Side-chain swaps in a minibinder against the copper chaperone PCu(A)C

The starting design is a 71-residue minibinder that lays its first helix across a sheet of the target, the copper chaperone PCu(A)C from Leptospira ryugenii, and pairs its second strand with a target strand. Every structure and every effect on binding described here is computed, not measured.

Target sequence: MLFQVILSFSCTKIQLNPENQTNAFQVRSVPEGVTLSVAYGTWAPKVKAEAKLVGIHIQDFQLVEWHESQIDERAVMRMKKVNLPLSIPPGSVFTFSPSGTHLMLLGRKRNIQKGDRLPLSFVFETGESESYEAIVE

Starting design: MTKEEILKELIELIYYHIEGIVYEPEQLEYHKKKLREAVEEFEEKYNVKLYMTIRKDEDGDPVIHFELEER

The predicted pose of the binder on its target:
Amino acid sequence: MLFQVILSFSCTKIQLNPENQTNAFQVRSVPEGVTLSVAYGTWAPKVKAEAKLVGIHIQDFQLVEWHESQIDERAVMRMKKVNLPLSIPPGSVFTFSPSGTHLMLLGRKRNIQKGDRLPLSFVFETGESESYEAIVE
Amino acid sequence: MTKEEILKELIELIYYHIEGIVYEPEQLEYHKKKLREAVEEFEEKYNVKLYMTIRKDEDGDPVIHFELEER
């Protein structure tokens, strides 16, 4: 509607996601003193058979939690922690995003700055793991 | 924009601070301030009044009800 009134080019909505590469992750930058952050990205597990995810770890945070958000048709939003272990079928793809599933990063141990690269790992009950870099943005 | 699209944008602005209110009590005032600022910016952008009620369910997880009133 505003586009048709007088605006030649309305303000561009925040371009949150140029297409992200699979197994590429971002971490929210936060001010000094704030110890809670969030990780986003798309995880395509490399498991060749169904596996159980038992842990998620990222450098410089004490704890990583898998959270899900849903909003229903009555405008009620629910936010839940998903407990591990979690069964991961081969061929799974998980998108961590602000309005859906996201990884909460709790207890930041030191300051992080935009551009920092933080090792992120997903650990399975077999002891095998998948390691990636998350970039602070 | 549809109401659903507007609410999705709102969620992207506020969800982190809602988590902060629940999980980072040492920074409660920071998260409350940022939540208020995001809500005010959203209300001005879309010329609406937002009513928001935050509660916890029986497991302690946040439940948020939104209501938009056109100005």

In the paired strand, binder Pro62, Ile64 and Phe66 form backbone hydrogen bonds with target Met79, Met77 and Ala75. Along the helix, binder Ile11 rests against target Ile71, Met77 and Ser99, binder Tyr15 and Tyr16 flank target Val38, and binder Glu19 hydrogen-bonds to target His67 and His102. Beyond the helix, binder Glu24, Gln27 and Tyr30 meet the target loop spanning Pro31 to Thr35. Each variant is built on, and compared with, the best design so far, called the working design.

1. The Y15M, I64V form of the binder is predicted to grip the target more tightly. Binder Met15 gives up the tyrosine's hydrogen bond to target Tyr40 and its contact with Val38, reaching target Met77 and Met79 instead. Binder Val64 keeps the strand pairing but no longer touches target Met79. A flexible nonpolar chain may suit these methionines, though neither swap is tested alone. Both enter the working design.

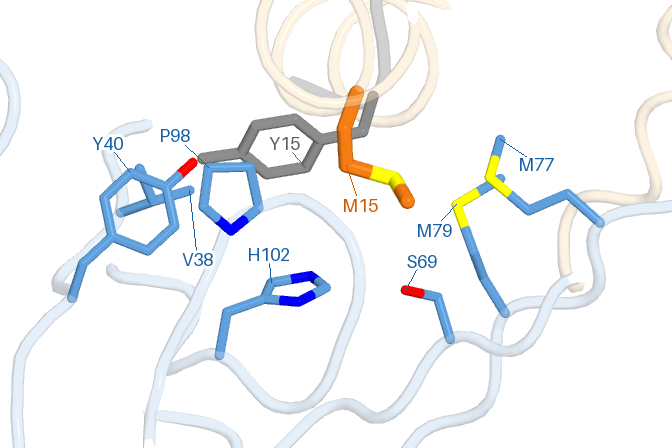
Y15M near target Tyr40, Met77 and Met79, with the old side chain gray, the new one orange and target residues blue. Throughout, dashed lines are the polar contacts of just the one model drawn; the description keeps to bonds found in a majority of the models.

2. With E12D and F66R introduced, predicted affinity holds about steady. Binder residue 12 trades contact with target Pro98 for a hydrogen bond to target Ser99. Binder Arg66 loses the ring's contact with target Ile71 but still bonds to the backbone of target Ala75, suggesting that the ring is dispensable. Binder Glu19 loses its bond to target His67. Neither swap is kept.

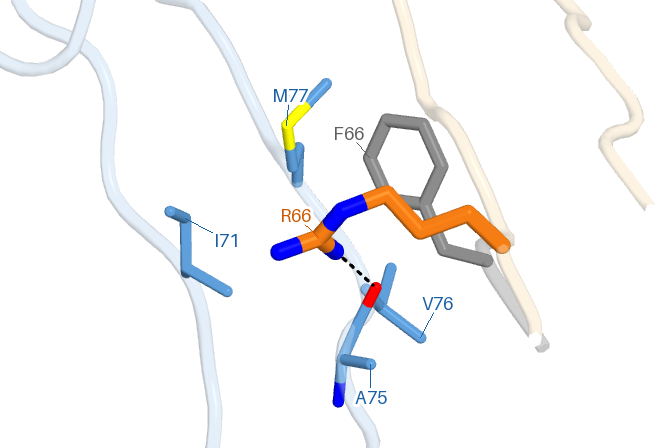
F66R beside target Ile71, Ala75 and Met77.

3. The computed effect of G20Q with Y23F is strongly unfavorable. Binder Gly20 only grazes target Leu36, whereas Gln20 and Phe23 both press against it. Binder Tyr16 stops packing on that leucine, and binder His17 and Glu19 lose hydrogen bonds to target Arg28 and His67, respectively. Crowding around the leucine may displace the helix. The working design stands.

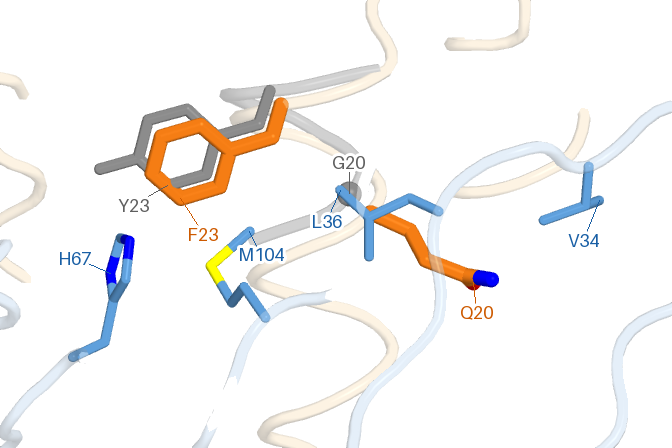
Y23F and G20Q with target Leu36, His67 and Met104.

4. The G20A, R55Y, P62L variant is modelled to hold the target about as tightly. Binder Ala20 hardly reaches target Leu36, and binder Leu62 preserves the backbone bond to target Met79. Binder Tyr55 removes a positive charge near target Arg78, but binder Asp57, Asp59 and Asp61 lose salt bridges to target Lys80. These changes may cancel, or each may matter little. None is carried forward.

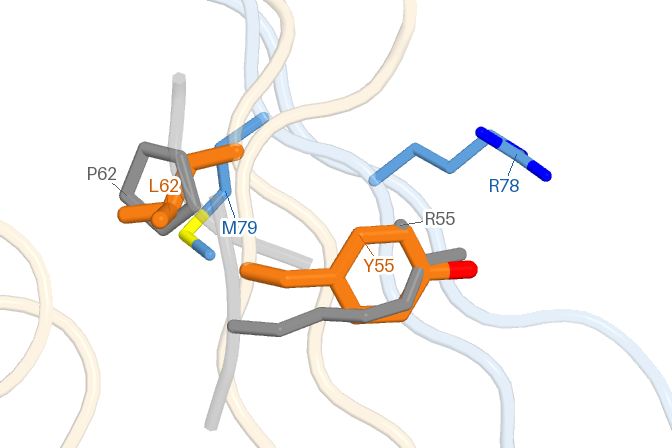
P62L and R55Y with target Arg78 and Met79.

5. With L7W, E24F and V63T in place, expected affinity is essentially unchanged. Binder Trp7 sits more fully on target Ile71 and Ala75, and binder Thr63 stays against target Arg78. Binder Phe24 exchanges hydrogen bonds to target Thr35 for nonpolar contact with target Met104 and Leu106. Binder Gln27 takes over bonding to that threonine, which may compensate. The swaps are set aside.

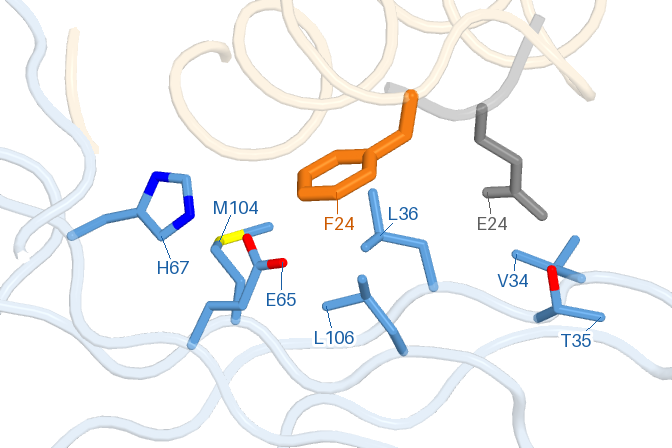
E24F among target Thr35, Leu36, Met104 and Leu106.

6. For R55M with D61E, the predicted effect on binding is roughly neutral. Binder Met55 removes the like charge near target Arg78 and makes no lasting contact. Binder Glu61 still touches target Lys80, but the salt bridges to that lysine disappear, as in variant 4. The working design is unchanged.

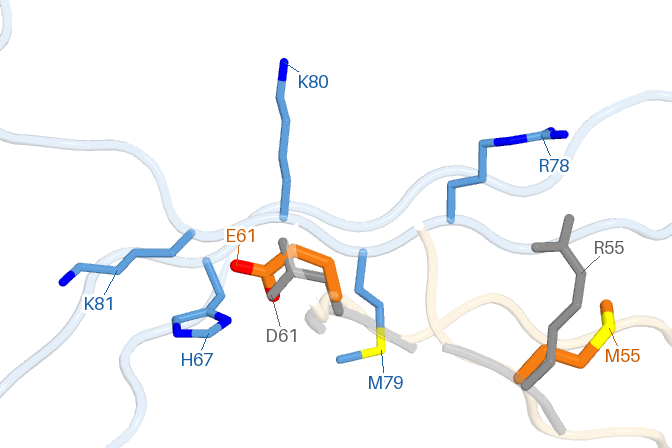
D61E and R55M near target Arg78 and Lys80.

7. The E12D, Y16E, Y23R form is predicted to grip less tightly. Binder Glu16 gains a salt bridge to target Arg28 but loses the tyrosine's contacts with target Leu36 and Ser37, including a hydrogen bond to the backbone. Binder Arg23 leaves target His67 to pair with target Glu65, and the backbone of binder Asp12 bonds to target Arg28. Binder Glu19 also loses its bond to target His102. The new charge pairs apparently fail to repay these losses, and the variant is dropped.

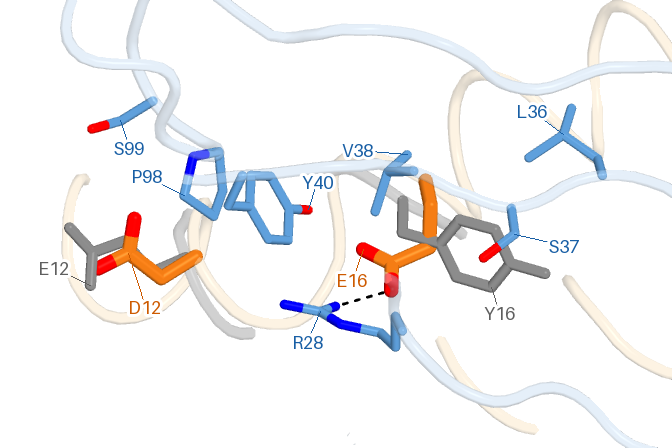
Y16E and E12D with target Arg28, Leu36, Val38 and Pro98.

8. With L7M and D61N introduced, computed affinity stays about level. Binder Met7 only brushes target Ile71, much as the leucine does. Neutral binder Asn61 remains against target Lys80 while the salt bridges there vanish, a further sign that they contribute little. Neither swap is adopted.

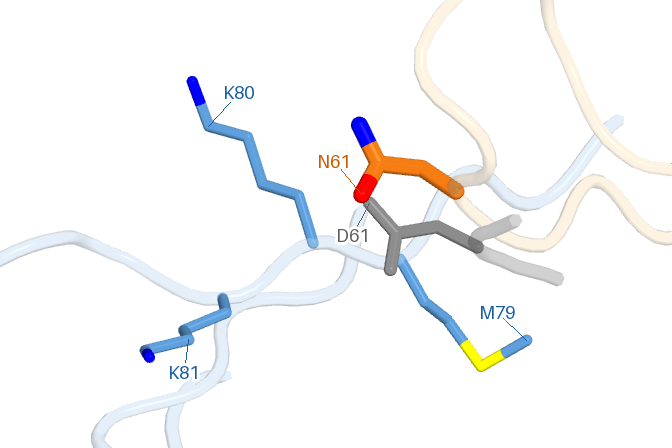
D61N beside target Met79, Lys80 and Lys81.

9. The modelled effect of Y16A, E19N and V63I is unfavorable. Binder Ala16 reaches only target Arg28, abandoning the target stretch from Leu36 to Val38. Binder Asn19, shorter than glutamate and uncharged, bonds to neither target histidine, while binder Ile63 keeps the contact with target Arg78. The losses at either 16 or 19 could explain the result. The working design stays.

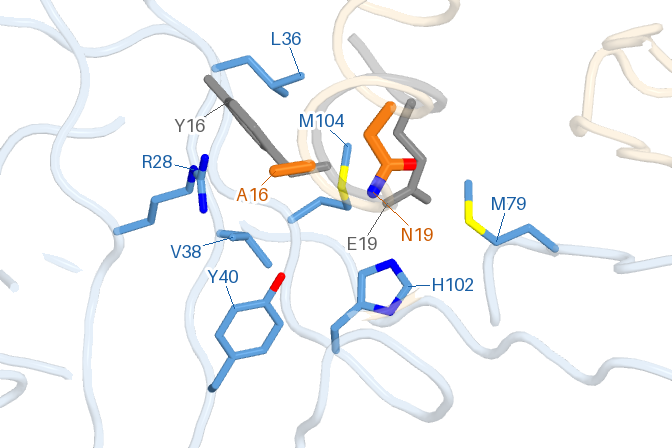
E19N and Y16A with target Arg28, Leu36, His102 and Met104.

10. The Y16K, F66H binder is expected to hold the target far less tightly. Binder Lys16 retains only the contact with target Arg28, placing two positive charges together. Binder His66 leaves target Ile71 and makes the same contacts as the arginine tolerated in variant 2. That points toward position 16 as the main cost, without isolating it. Both swaps are discarded.

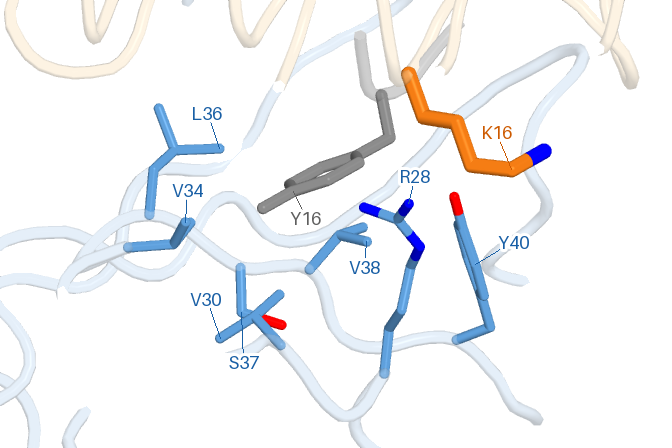
Y16K near target Arg28, Leu36, Ser37 and Val38.

11. With I18V and D61F, predicted affinity hardly moves. The smaller binder Val18 still reaches target Met79. Binder Phe61 spreads over target Met79, Lys80 and Lys81 but cannot form the aspartate's salt bridge. The broader contact brings no evident net gain, and the swaps are not retained.

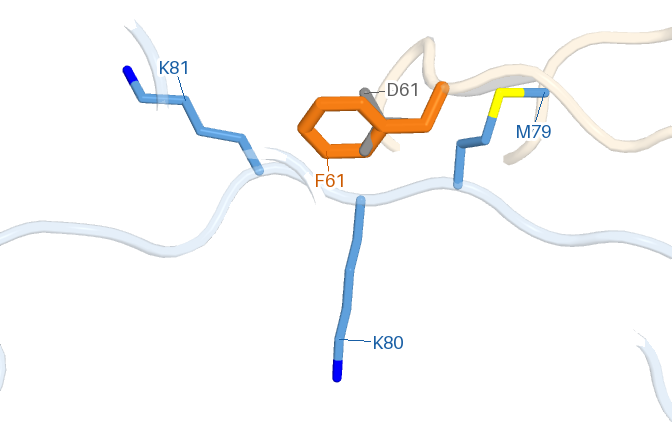
D61F with target Met79, Lys80 and Lys81.

12. The computed effect of Y16F with F66Y is close to null. Binder Phe16 loses the hydrogen bond to target Leu36 yet keeps all the tyrosine's packing and adds target Val30. Binder Tyr66 sits much like the phenylalanine it replaces. Set beside variants 7, 9 and 10, this suggests that the ring at position 16 matters more than its hydroxyl. The working design remains as it is.

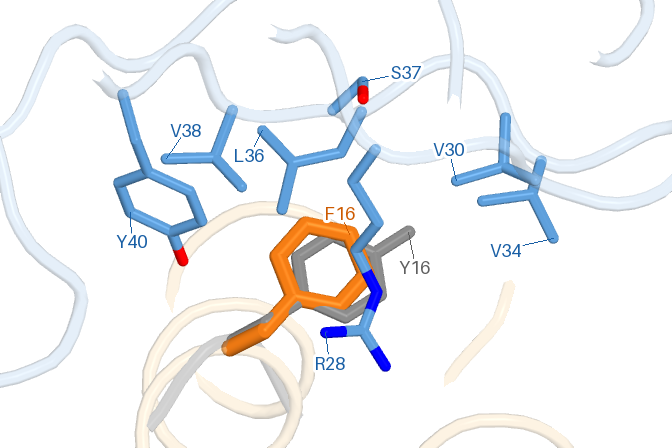
Y16F among target Arg28, Val30, Leu36 and Val38.

13. The M15F, Y30F form is predicted to grip about as firmly. Binder Phe15 gains target Val38 and Tyr40 while losing target Met77, apparently an even exchange of packing. Binder Phe30 lies on target Pro31 and Val34 just as the tyrosine does, so this hydroxyl also looks optional. Neither swap goes forward.

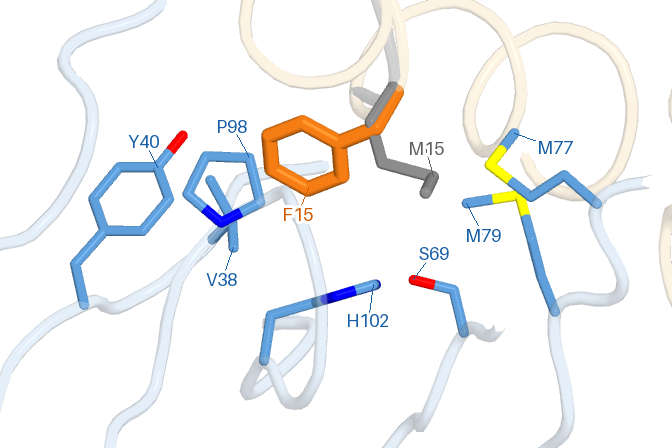
M15F with target Val38, Tyr40, Met77 and Met79.

14. With E4M and F66I introduced, modelled affinity rises. Binder Glu4 has no stable contact, whereas Met4 lies against target Asp72 and Glu73, plausibly helped by the removal of a negative charge near two acids. Binder Ile66 keeps the backbone bond to target Ala75 but gives up target Ile71 and Met77. Meanwhile binder Leu7, Ile14 and Met15 gain contact with target Ala75, Met77 and Tyr40, respectively. The helix may seat better, through either swap or both. Both join the working design.

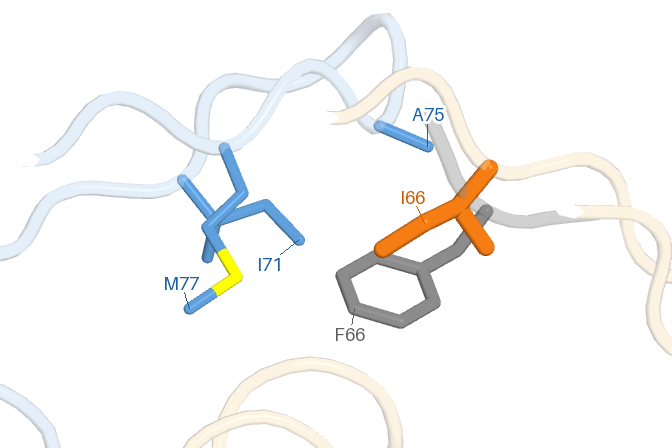
F66I beside target Ile71, Ala75 and Met77.

15. For E19F with Q27M, the predicted effect is unfavorable. Binder Phe19 touches target His67 and His102 but cannot accept hydrogen bonds as the carboxylate does. Binder Met27 likewise loses the bond to the backbone of target Gly33. Nonpolar contact seems a poor substitute at one or both sites, even though salt bridges to target Lys80 return. The variant is rejected.

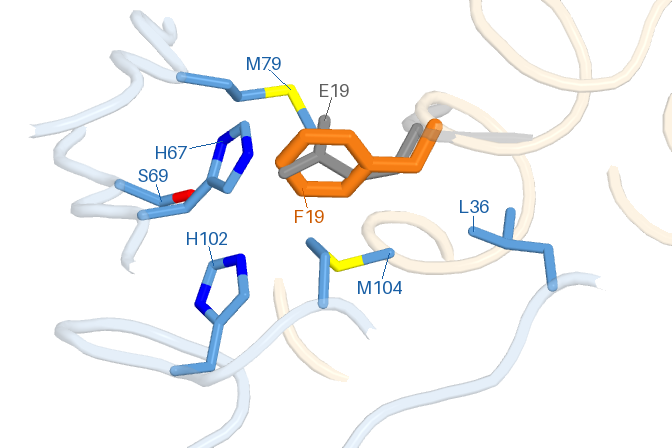
E19F among target His67, Met79, His102 and Met104.

16. The I11E, Y23L, E67K form is computed to grip the target more tightly. Binder Glu11 keeps the isoleucine's contacts and adds hydrogen bonds to target Ser69 and the backbone of target Gln70, as befits a nonpolar stem with a polar tip. Binder Leu23 moves from target His67 onto the nonpolar target Leu36 and Met104. Binder residue 67 has no lasting target contact before or after, so contacts cannot explain any part it plays. The gain cannot be assigned to one swap, and all three are kept.

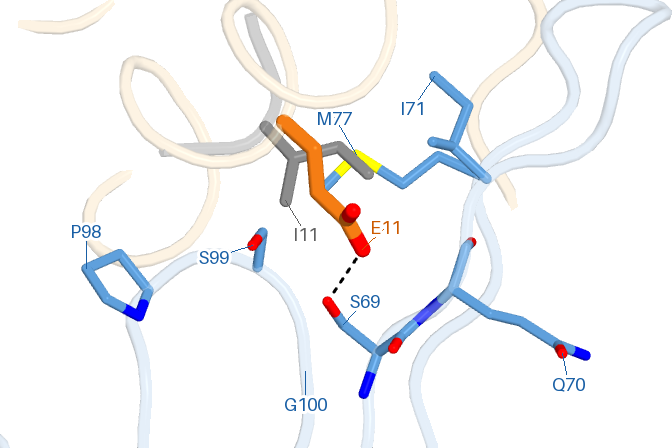
I11E with target Ser69, Gln70, Ile71 and Met77.

Variant 16 is the best design overall, carrying E4M, I11E, Y15M, Y23L, I64V, F66I and E67K. It is predicted to bind far better than the start, and its interface is modelled with confidence.

Final design: MTKMEILKELEELIMYHIEGIVLEPEQLEYHKKKLREAVEEFEEKYNVKLYMTIRKDEDGDPVVHIKLEER

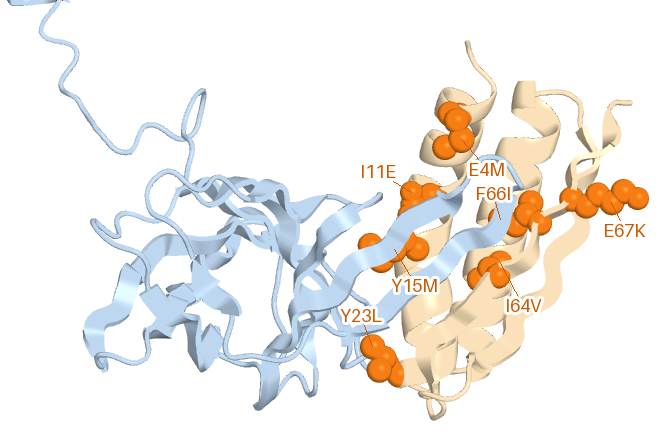
The final complex, with the target pale blue, the binder pale orange and side chains that differ from the start as orange spheres.

Against this target, the predictions favor a helix laid over the sheet together with a strand whose backbone pairs, at binder positions 62, 64 and 66, with target Met79, Met77 and Ala75. Side chains along that strand can vary considerably. The helix appears more selective, although its preferences are inferred from combined swaps. It does best with an aromatic ring at 16 covering target Leu36 to Val38, and a glutamate at 19 reaching the target histidines, where losing the His67 bond alone can be tolerated.

Around these anchors, the predictions favor nonpolar chains at binder 14, 15 and 18 over target Met77 and Met79. The best combination adds methionine at 4 beside the target's acidic turn, glutamate at 11 toward target Ser69 and leucine at 23, while keeping a small residue at 20 and a hydrogen-bonding one at 27. The predictions argue against small or charged residues at 16, removing the carboxylate at 19, and pairing a large residue at 20 with a ring at 23. Salt bridges to target Lys80 appear to offer little.